Editing a nanobody against Streptomyces SsgA

The target is SsgA, a Streptomyces sporulation and cell division protein.

Target sequence: MSPVIEVHARARLITDGPLTRPVPVDLRYDAADDPRTVHITLPDGTDWAFGRDLLERGLRTPIERGAVRVWPCGRTQLIVELHSTDGVEVFQFEIRTLIRFLARTRAQAPATAAPPEGTAEKPPSRTTPRTDRGAQPAHG

Starting nanobody, numbered sequentially rather than by an antibody scheme: DVQLQESGGGLVQAGGSLRLSCAASGSWSDFYMTGWWRQAPGKEREFVARIIRGRETTLADSVKGRFTISIDSAENTLALQMNRLKPEDTAVYYCFAFSGDFYWGQGTQVTVSS

Co-folded model of the target and the binder:
Amino acid sequence: MSPVIEVHARARLITDGPLTRPVPVDLRYDAADDPRTVHITLPDGTDWAFGRDLLERGLRTPIERGAVRVWPCGRTQLIVELHSTDGVEVFQFEIRTLIRFLARTRAQAPATAAPPEGTAEKPPSRTTPRTDRGAQPAHG
Amino acid sequence: DVQLQESGGGLVQAGGSLRLSCAASGSWSDFYMTGWWRQAPGKEREFVARIIRGRETTLADSVKGRFTISIDSAENTLALQMNRLKPEDTAVYYCFAFSGDFYWGQGTQVTVSS
């Protein structure tokens, strides 16, 4: 079984104003579960799943599928838009962090895995298996 | 490195209009997000208006219906049209551009007298 890849990253959330605030997120890939999908887990436990290929292609050119839009920005940044019925969350990542994460996923992915045909939807508010394993920052 | 410069501020009577402009050393059409903030004396900075990807416009509730934000691609300027001005709109207005980082102008004073 390939180990789960997990990277603890700092994204910047772009609020309704022009200010950003740092937000810790977890980037996760589990080839045994789905070699075509990567996950971003937010501090409130919300988990977003994307096609791995969507993120790889988004490093070079704006791309969108379903609820996810990816936009390279400046020379060193990537914008990820997460669209839901409740609105849009906009995250800014250092592109090097995503490049390193994706390189690790390629080392563990099957060589012949096809890119996902569509984009993953925002999952229900998923607190990764059980709340008994960690604090859920979104519980107010 | 992006340099921004506001113009068009001044003193205006309540009910009047002003148009702010912002010049940039880069193309306004290429920024992910552009817009305007303001800061009144003794207050925190306040969002006024933004454009995302040159298309999606958002205005603060306090200025909806009175202010309009736009990009003039021919002149390469970001504009804020301010109508029906109120004394509470008195502030220093800053343009901003976001492309990996935020860049800010030096600010222009708008004073609305009653």

All structures and binding outcomes here are computed predictions, not measurements.

1. The binder's E56, in CDR2, forms a salt bridge with target R69. Is the binder predicted to improve with E56->P? Result: It appears not; binding worsens. No reliable pose emerges. Proline removes the charge and restricts the backbone, and either could be responsible. The starting design remains the current lead.

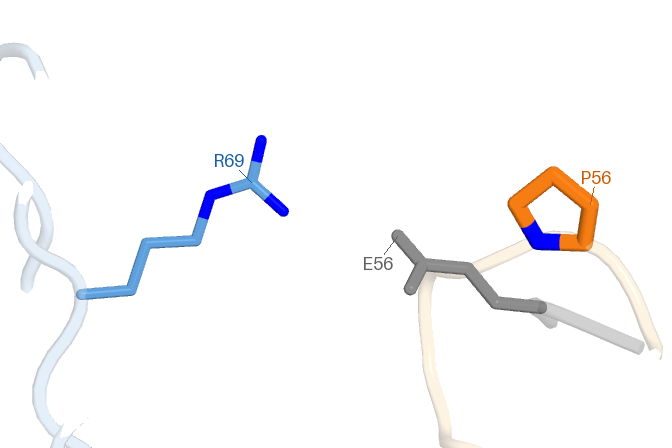
E56->P near target R69, with the old side chain gray, the new one orange and target residues blue. Here and below, any dashes link polar atoms that lie close in one sampled model; only those that persist from model to model count as bonds in the text.

2. The binder's Y32, in CDR1, rests against target W71, I79, E81 and V90 and hydrogen-bonds to E81. Is the Y32->P variant predicted to bind more tightly than the current lead? Result: No; binding is far weaker. The variant cannot be placed with confidence, plausibly because proline supplies neither an aromatic ring nor a hydroxyl.

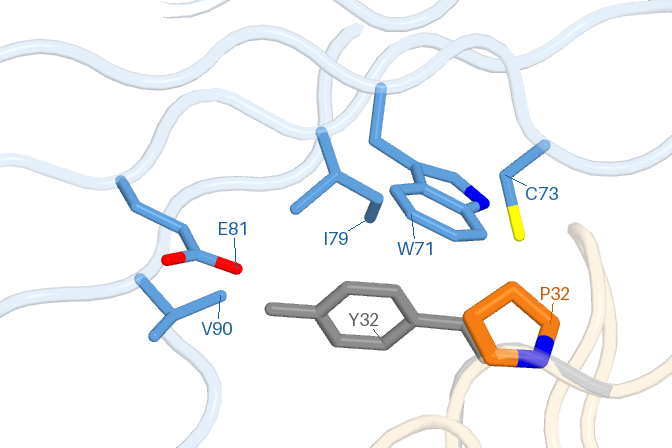
Y32->P with target W71, I79, E81 and V90.

3. The binder's F102, in CDR3, touches target P18 and T20. Is predicted binding stronger or weaker with F102->Y? Result: Stronger, and this variant becomes the current lead. Y102 lies against target P18 and L19. Binder F98 picks up target T20, while binder M33 loses its packing with target I14. Keeping the ring and adding a polar tip may suit this target loop.

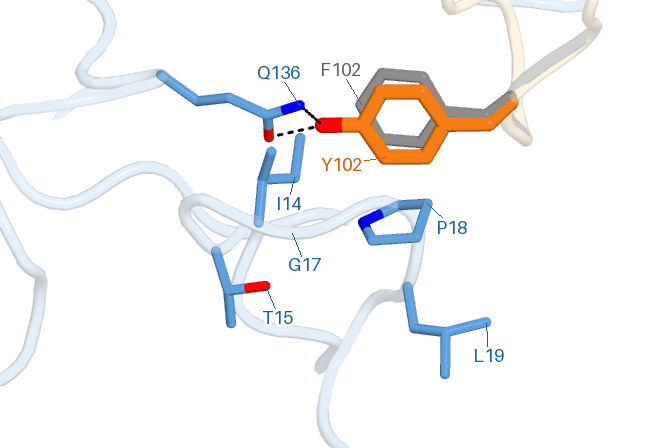
F102->Y with target G17, P18 and L19.

4. The binder's M33, in CDR1, now only grazes target I14, and its R50, in CDR2, has no consistent target contact. Would a variant with M33->H and R50->Q be expected to bind less well than the current lead? Result: Yes, less well. Its pose is uncertain, and the sparse original contacts do not reveal which edit matters.

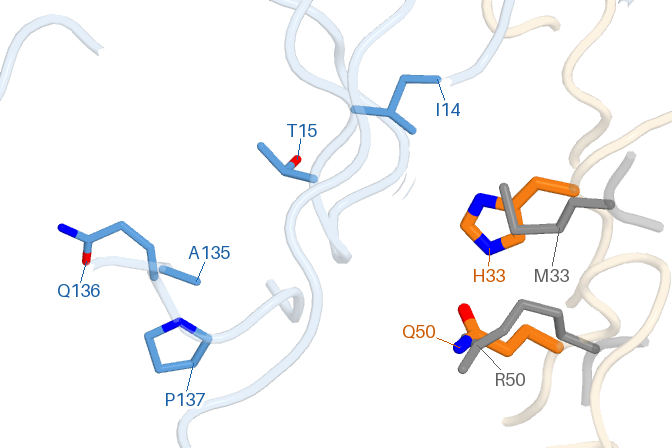
M33->H and R50->Q with target I14, T15 and Q136.

5. The binder's I52, in CDR2, just brushes target E81. Is I52->L favourable or unfavourable for predicted binding? Result: Unfavourable. L52 makes no lasting contact, and binder F98 loses target T20. Both side chains are hydrophobic and equal in size, so isoleucine's branching near the backbone may help shape the loop.

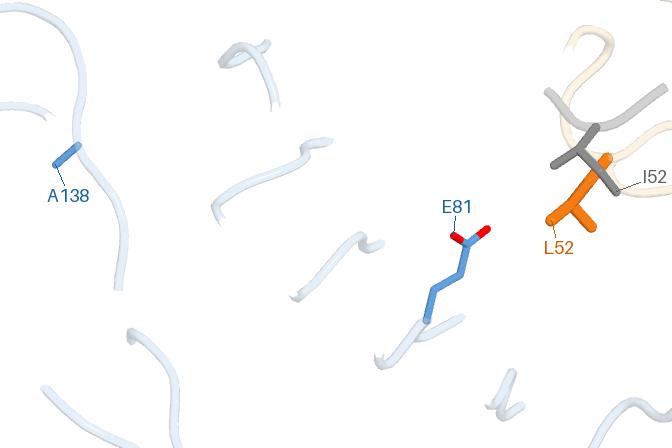
I52->L with target E81 and A138.

6. The binder's Y32 contacts target W71, I79, E81 and V90, while its R50 has no regular partner on the target. Is the binder predicted to improve with Y32->W and R50->H? Result: It appears not; binding worsens greatly. No convincing complex forms. Tryptophan may be too bulky and lacks the hydroxyl that bonds to E81, but R50->H could also contribute.

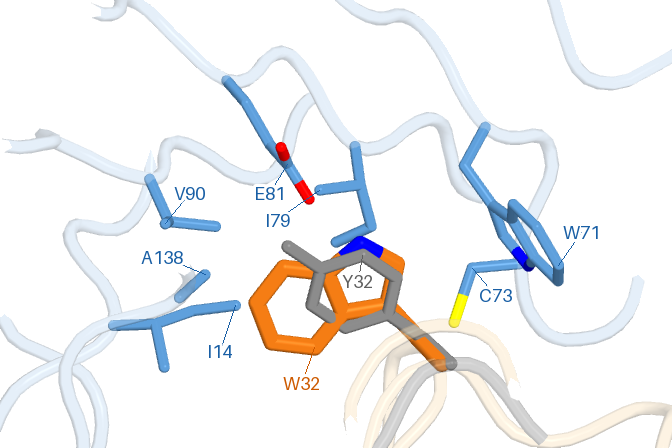
Y32->W with target W71, I79, E81 and V90.

7. The binder's E56 pairs with the positive charge of target R69. Is the E56->S variant predicted to bind more tightly than the current lead? Result: No; binding is weaker. S56 has no stable target contact. Binder R53 is no longer near the like-charged R69 but loses its salt bridge to target E81, while binder R55 meets target V88. The lost charge pairs probably outweigh these gains.

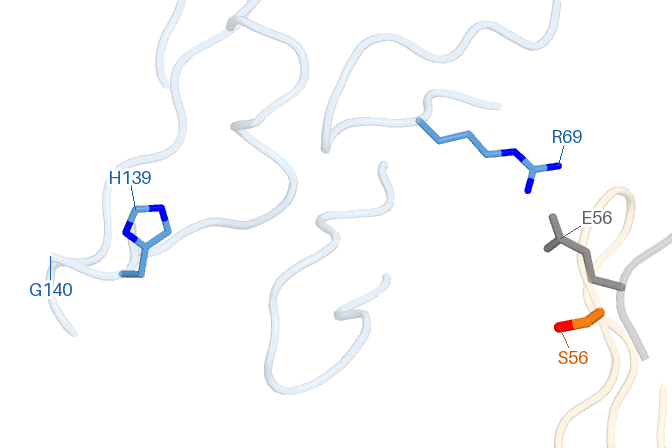
E56->S with target R69, H139 and G140.

8. The binder's Y32 sets its ring against target W71, I79 and V90 and bonds to E81. Is predicted binding stronger or weaker with Y32->G? Result: Far weaker. The binder finds no dependable position. Removing the side chain probably leaves this largely hydrophobic patch uncovered and may loosen CDR1.

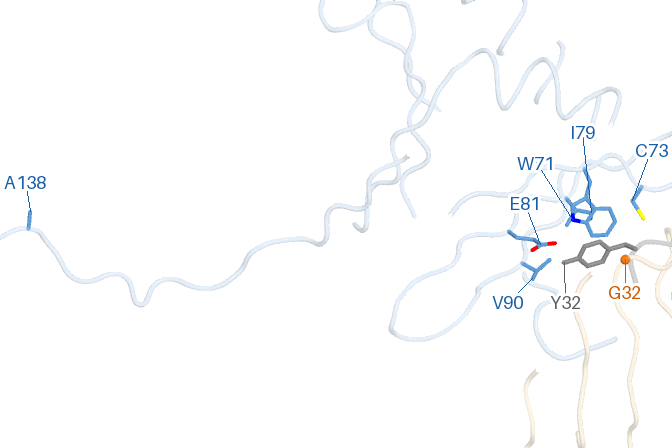
Y32->G with target W71, I79, E81 and V90.

9. In the binder's CDR3, S99 hydrogen-bonds to the backbone of target G74, and the backbone of G100 bonds to target Q92. Would a variant with S99->Y and G100->M be expected to bind less well than the current lead? Result: No, about as well, and neither edit is kept. Y99 meets target C73 and G74, M100 touches target Q77 while retaining the Q92 bond, and binder Y102 reaches target I14. The added packing may be offset by the loss of serine's hydrogen bond or glycine's flexibility.

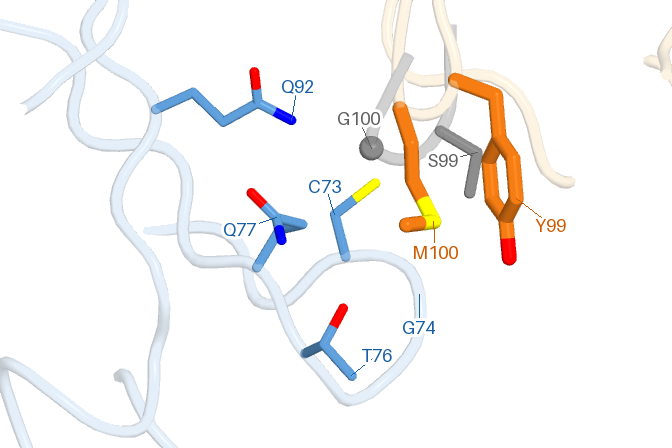
S99->Y and G100->M with target C73, G74, Q77 and Q92.

10. The binder's R53, in CDR2, forms salt bridges with target E64 and E81 and leans on W71 and the like-charged R69. Binder R50 has no persistent target contact. Is R50->W together with R53->I favourable or unfavourable for predicted binding? Result: Strongly unfavourable. The pose becomes unreliable. Isoleucine cannot pair with the two glutamates, a plausible cause, though its effect cannot be separated from that of the bulky W50.

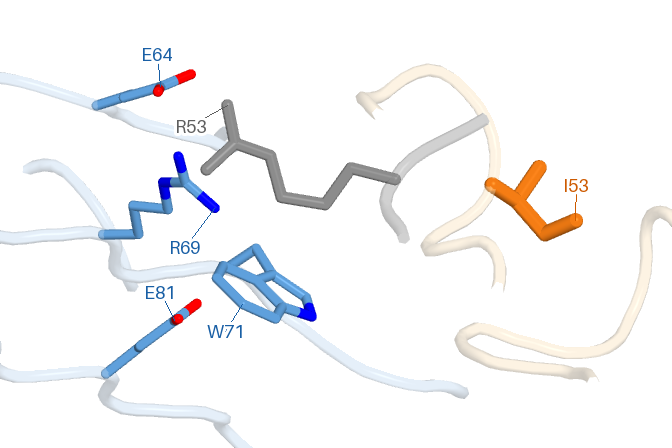
R53->I with target E64, R69, W71 and E81.

11. The binder's I52 makes only glancing contact with target E81. Is the binder predicted to improve with I52->G? Result: It appears not; binding worsens sharply. No clear binding arrangement emerges. So faint a contact does not explain the loss; I52 may instead brace the loop carrying binder R53 and E56.

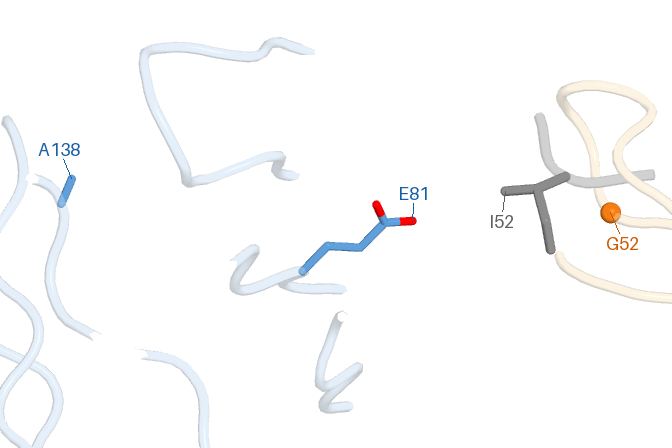
I52->G with target E81 and A138.

12. The binder's Y32 covers target W71, I79 and V90 and shares a hydrogen bond with E81. Is the Y32->H variant predicted to bind more tightly than the current lead? Result: No; binding is much weaker. Its placement is uncertain. Histidine is aromatic and can hydrogen-bond, but is probably too short and polar to do both of tyrosine's jobs here.

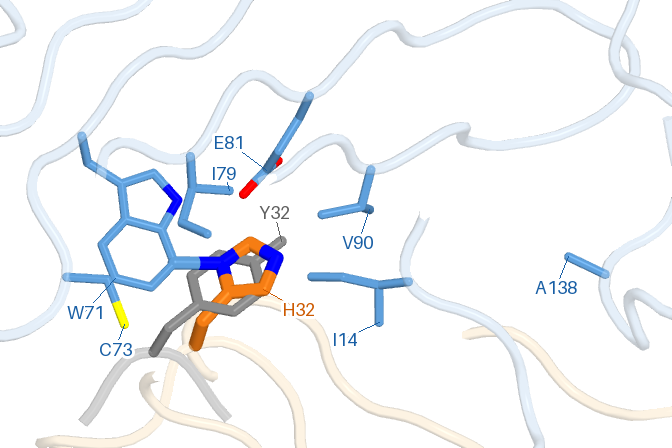
Y32->H with target W71, I79, E81 and V90.

13. The binder's F98, in CDR3, nestles among target I14, T20, C73 and Q92. Is predicted binding stronger or weaker with F98->I? Result: Weaker. I98 retains only I14, although binder D101 gains a salt bridge with target R12. The broad, flat ring seems to span a surface that isoleucine cannot.

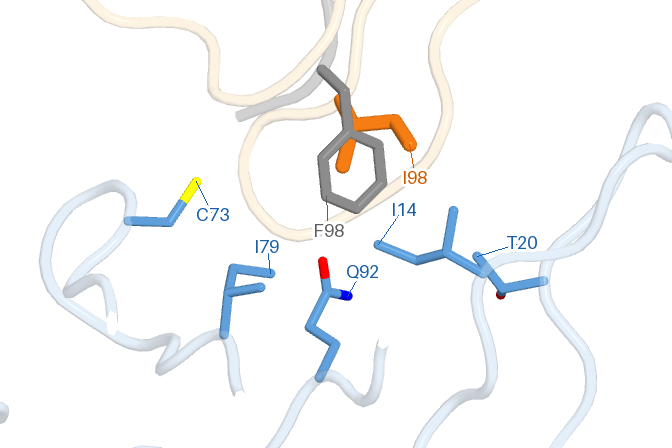
F98->I with target I14, T20, C73 and Q92.

14. The binder's Y32 sits on the target strands bearing W71, I79, E81 and V90. Would the Y32->V variant be expected to bind less well than the current lead? Result: Yes, far less well. No trustworthy pose is found. Valine is hydrophobic but short, and its side chain cannot bond to E81, which suggests that hydrophobicity alone is not enough.

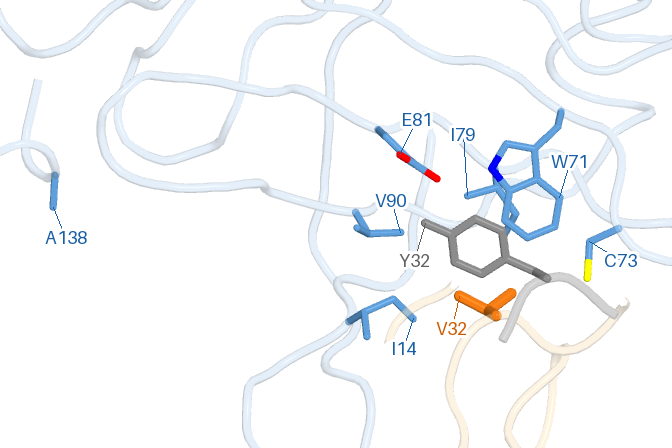
Y32->V with target W71, I79, E81 and V90.

15. The binder's E56 makes an ion pair with target R69. Is E56->R favourable or unfavourable for predicted binding? Result: Strongly unfavourable. The variant has no well-defined pose. Reversing the charge probably turns attraction into repulsion, consistent with a larger loss than either proline or serine causes.

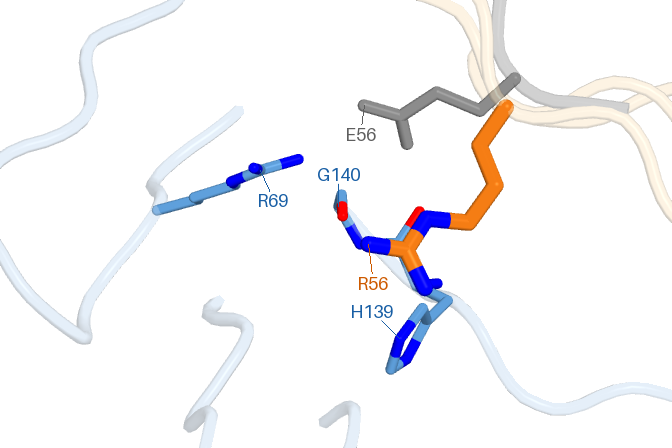
E56->R with target R69, H139 and G140.

16. The binder's S99 hydrogen-bonds to the backbone of target G74. Is the binder predicted to improve with S99->F? Result: It appears so, and this variant becomes the current lead. F99 presses against target C73 and G74, and the pose shifts. Covering this spot with a nonpolar ring may more than repay the lost bond. Y99 touches the same residues in variant 9 without a gain, perhaps because of its hydroxyl or the accompanying G100->M.

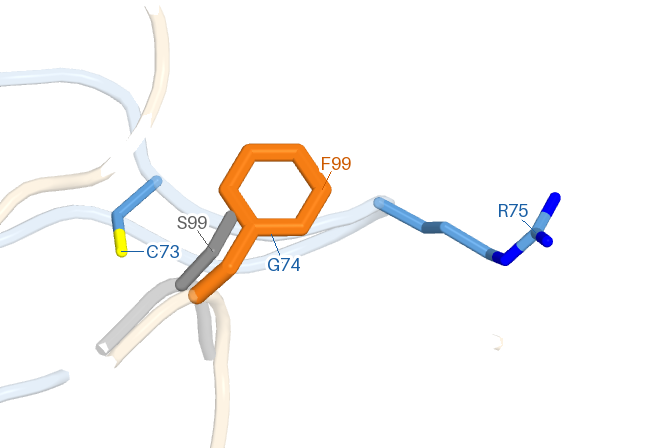
S99->F with target C73, G74 and R75.

17. Neither the binder's W28, in CDR1, nor its G54, in CDR2, touches the target consistently. Is a variant with W28->I and G54->M predicted to bind more tightly than the current lead? Result: Yes, more tightly, and both edits are carried forward. Neither new residue makes lasting contact. Elsewhere, binder Y32 gains target I14, binder Y102 gains target T20, and binder F98 trades target C73 for I79. The benefit may come indirectly through loop shape, and neither edit can be credited alone.

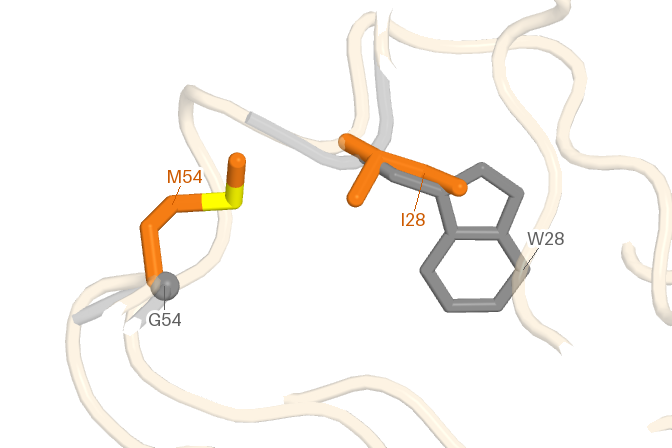
W28->I and G54->M, with no target residue near enough to be drawn.

18. The binder's R50 lies at the very edge of contact with target D16. Is predicted binding stronger or weaker with R50->Y? Result: Far weaker, so the current lead stands. The variant cannot be positioned reliably. The marginal contact explains little, but arginine may offer longer-range attraction to D16, or a ring may fit poorly here.

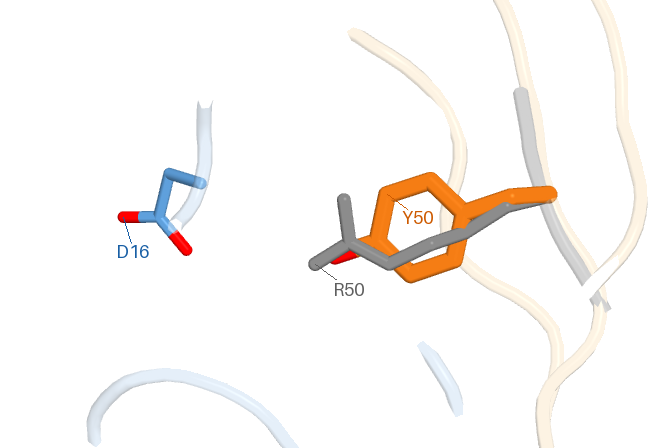
R50->Y with target D16.

The best design is variant 17, which carries W28->I, G54->M, S99->F and F102->Y. It is predicted to bind far better than the starting design, with moderate confidence in the modelled interface.

Final sequence: DVQLQESGGGLVQAGGSLRLSCAASGSISDFYMTGWWRQAPGKEREFVARIIRMRETTLADSVKGRFTISIDSAENTLALQMNRLKPEDTAVYYCFAFFGDYYWGQGTQVTVSS

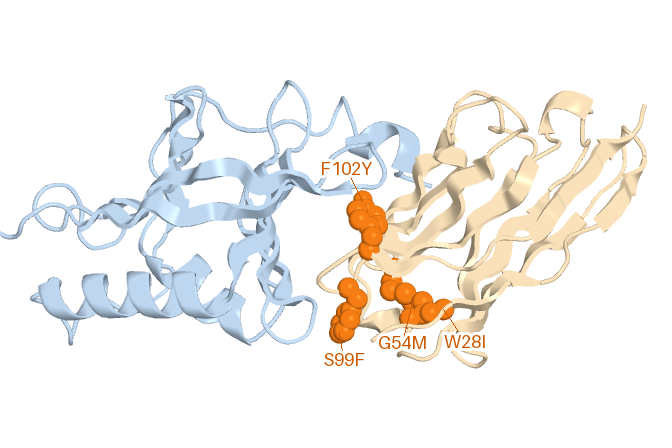
The final complex, with the target pale blue, the binder pale orange and side chains that differ from the start as orange spheres.

The predictions favour a binder that lays aromatic rings across SsgA. Binder position 32 wants tyrosine, which covers target I14, W71, I79 and V90 and bonds to E81. Phenylalanine suits position 98, against target I14, T20, I79 and Q92, and position 99, against target C73 and G74. Tyrosine at 102 follows the target loop from G17 to T20, where the binder's framework residues W37 and W104 also meet P18.

Around these rings, the predictions favour complementary polar groups: binder E56 with target R69, binder R53 with target E81, binder D101 with target R12, and the backbone of binder G100 with target Q92. Of these, only E56 is tested alone. The predictions also favour I28 and M54 as a pair, and keeping R50 and I52, although all four make little or no target contact. They argue against replacing Y32, shrinking F98, and removing or especially reversing the charge at position 56.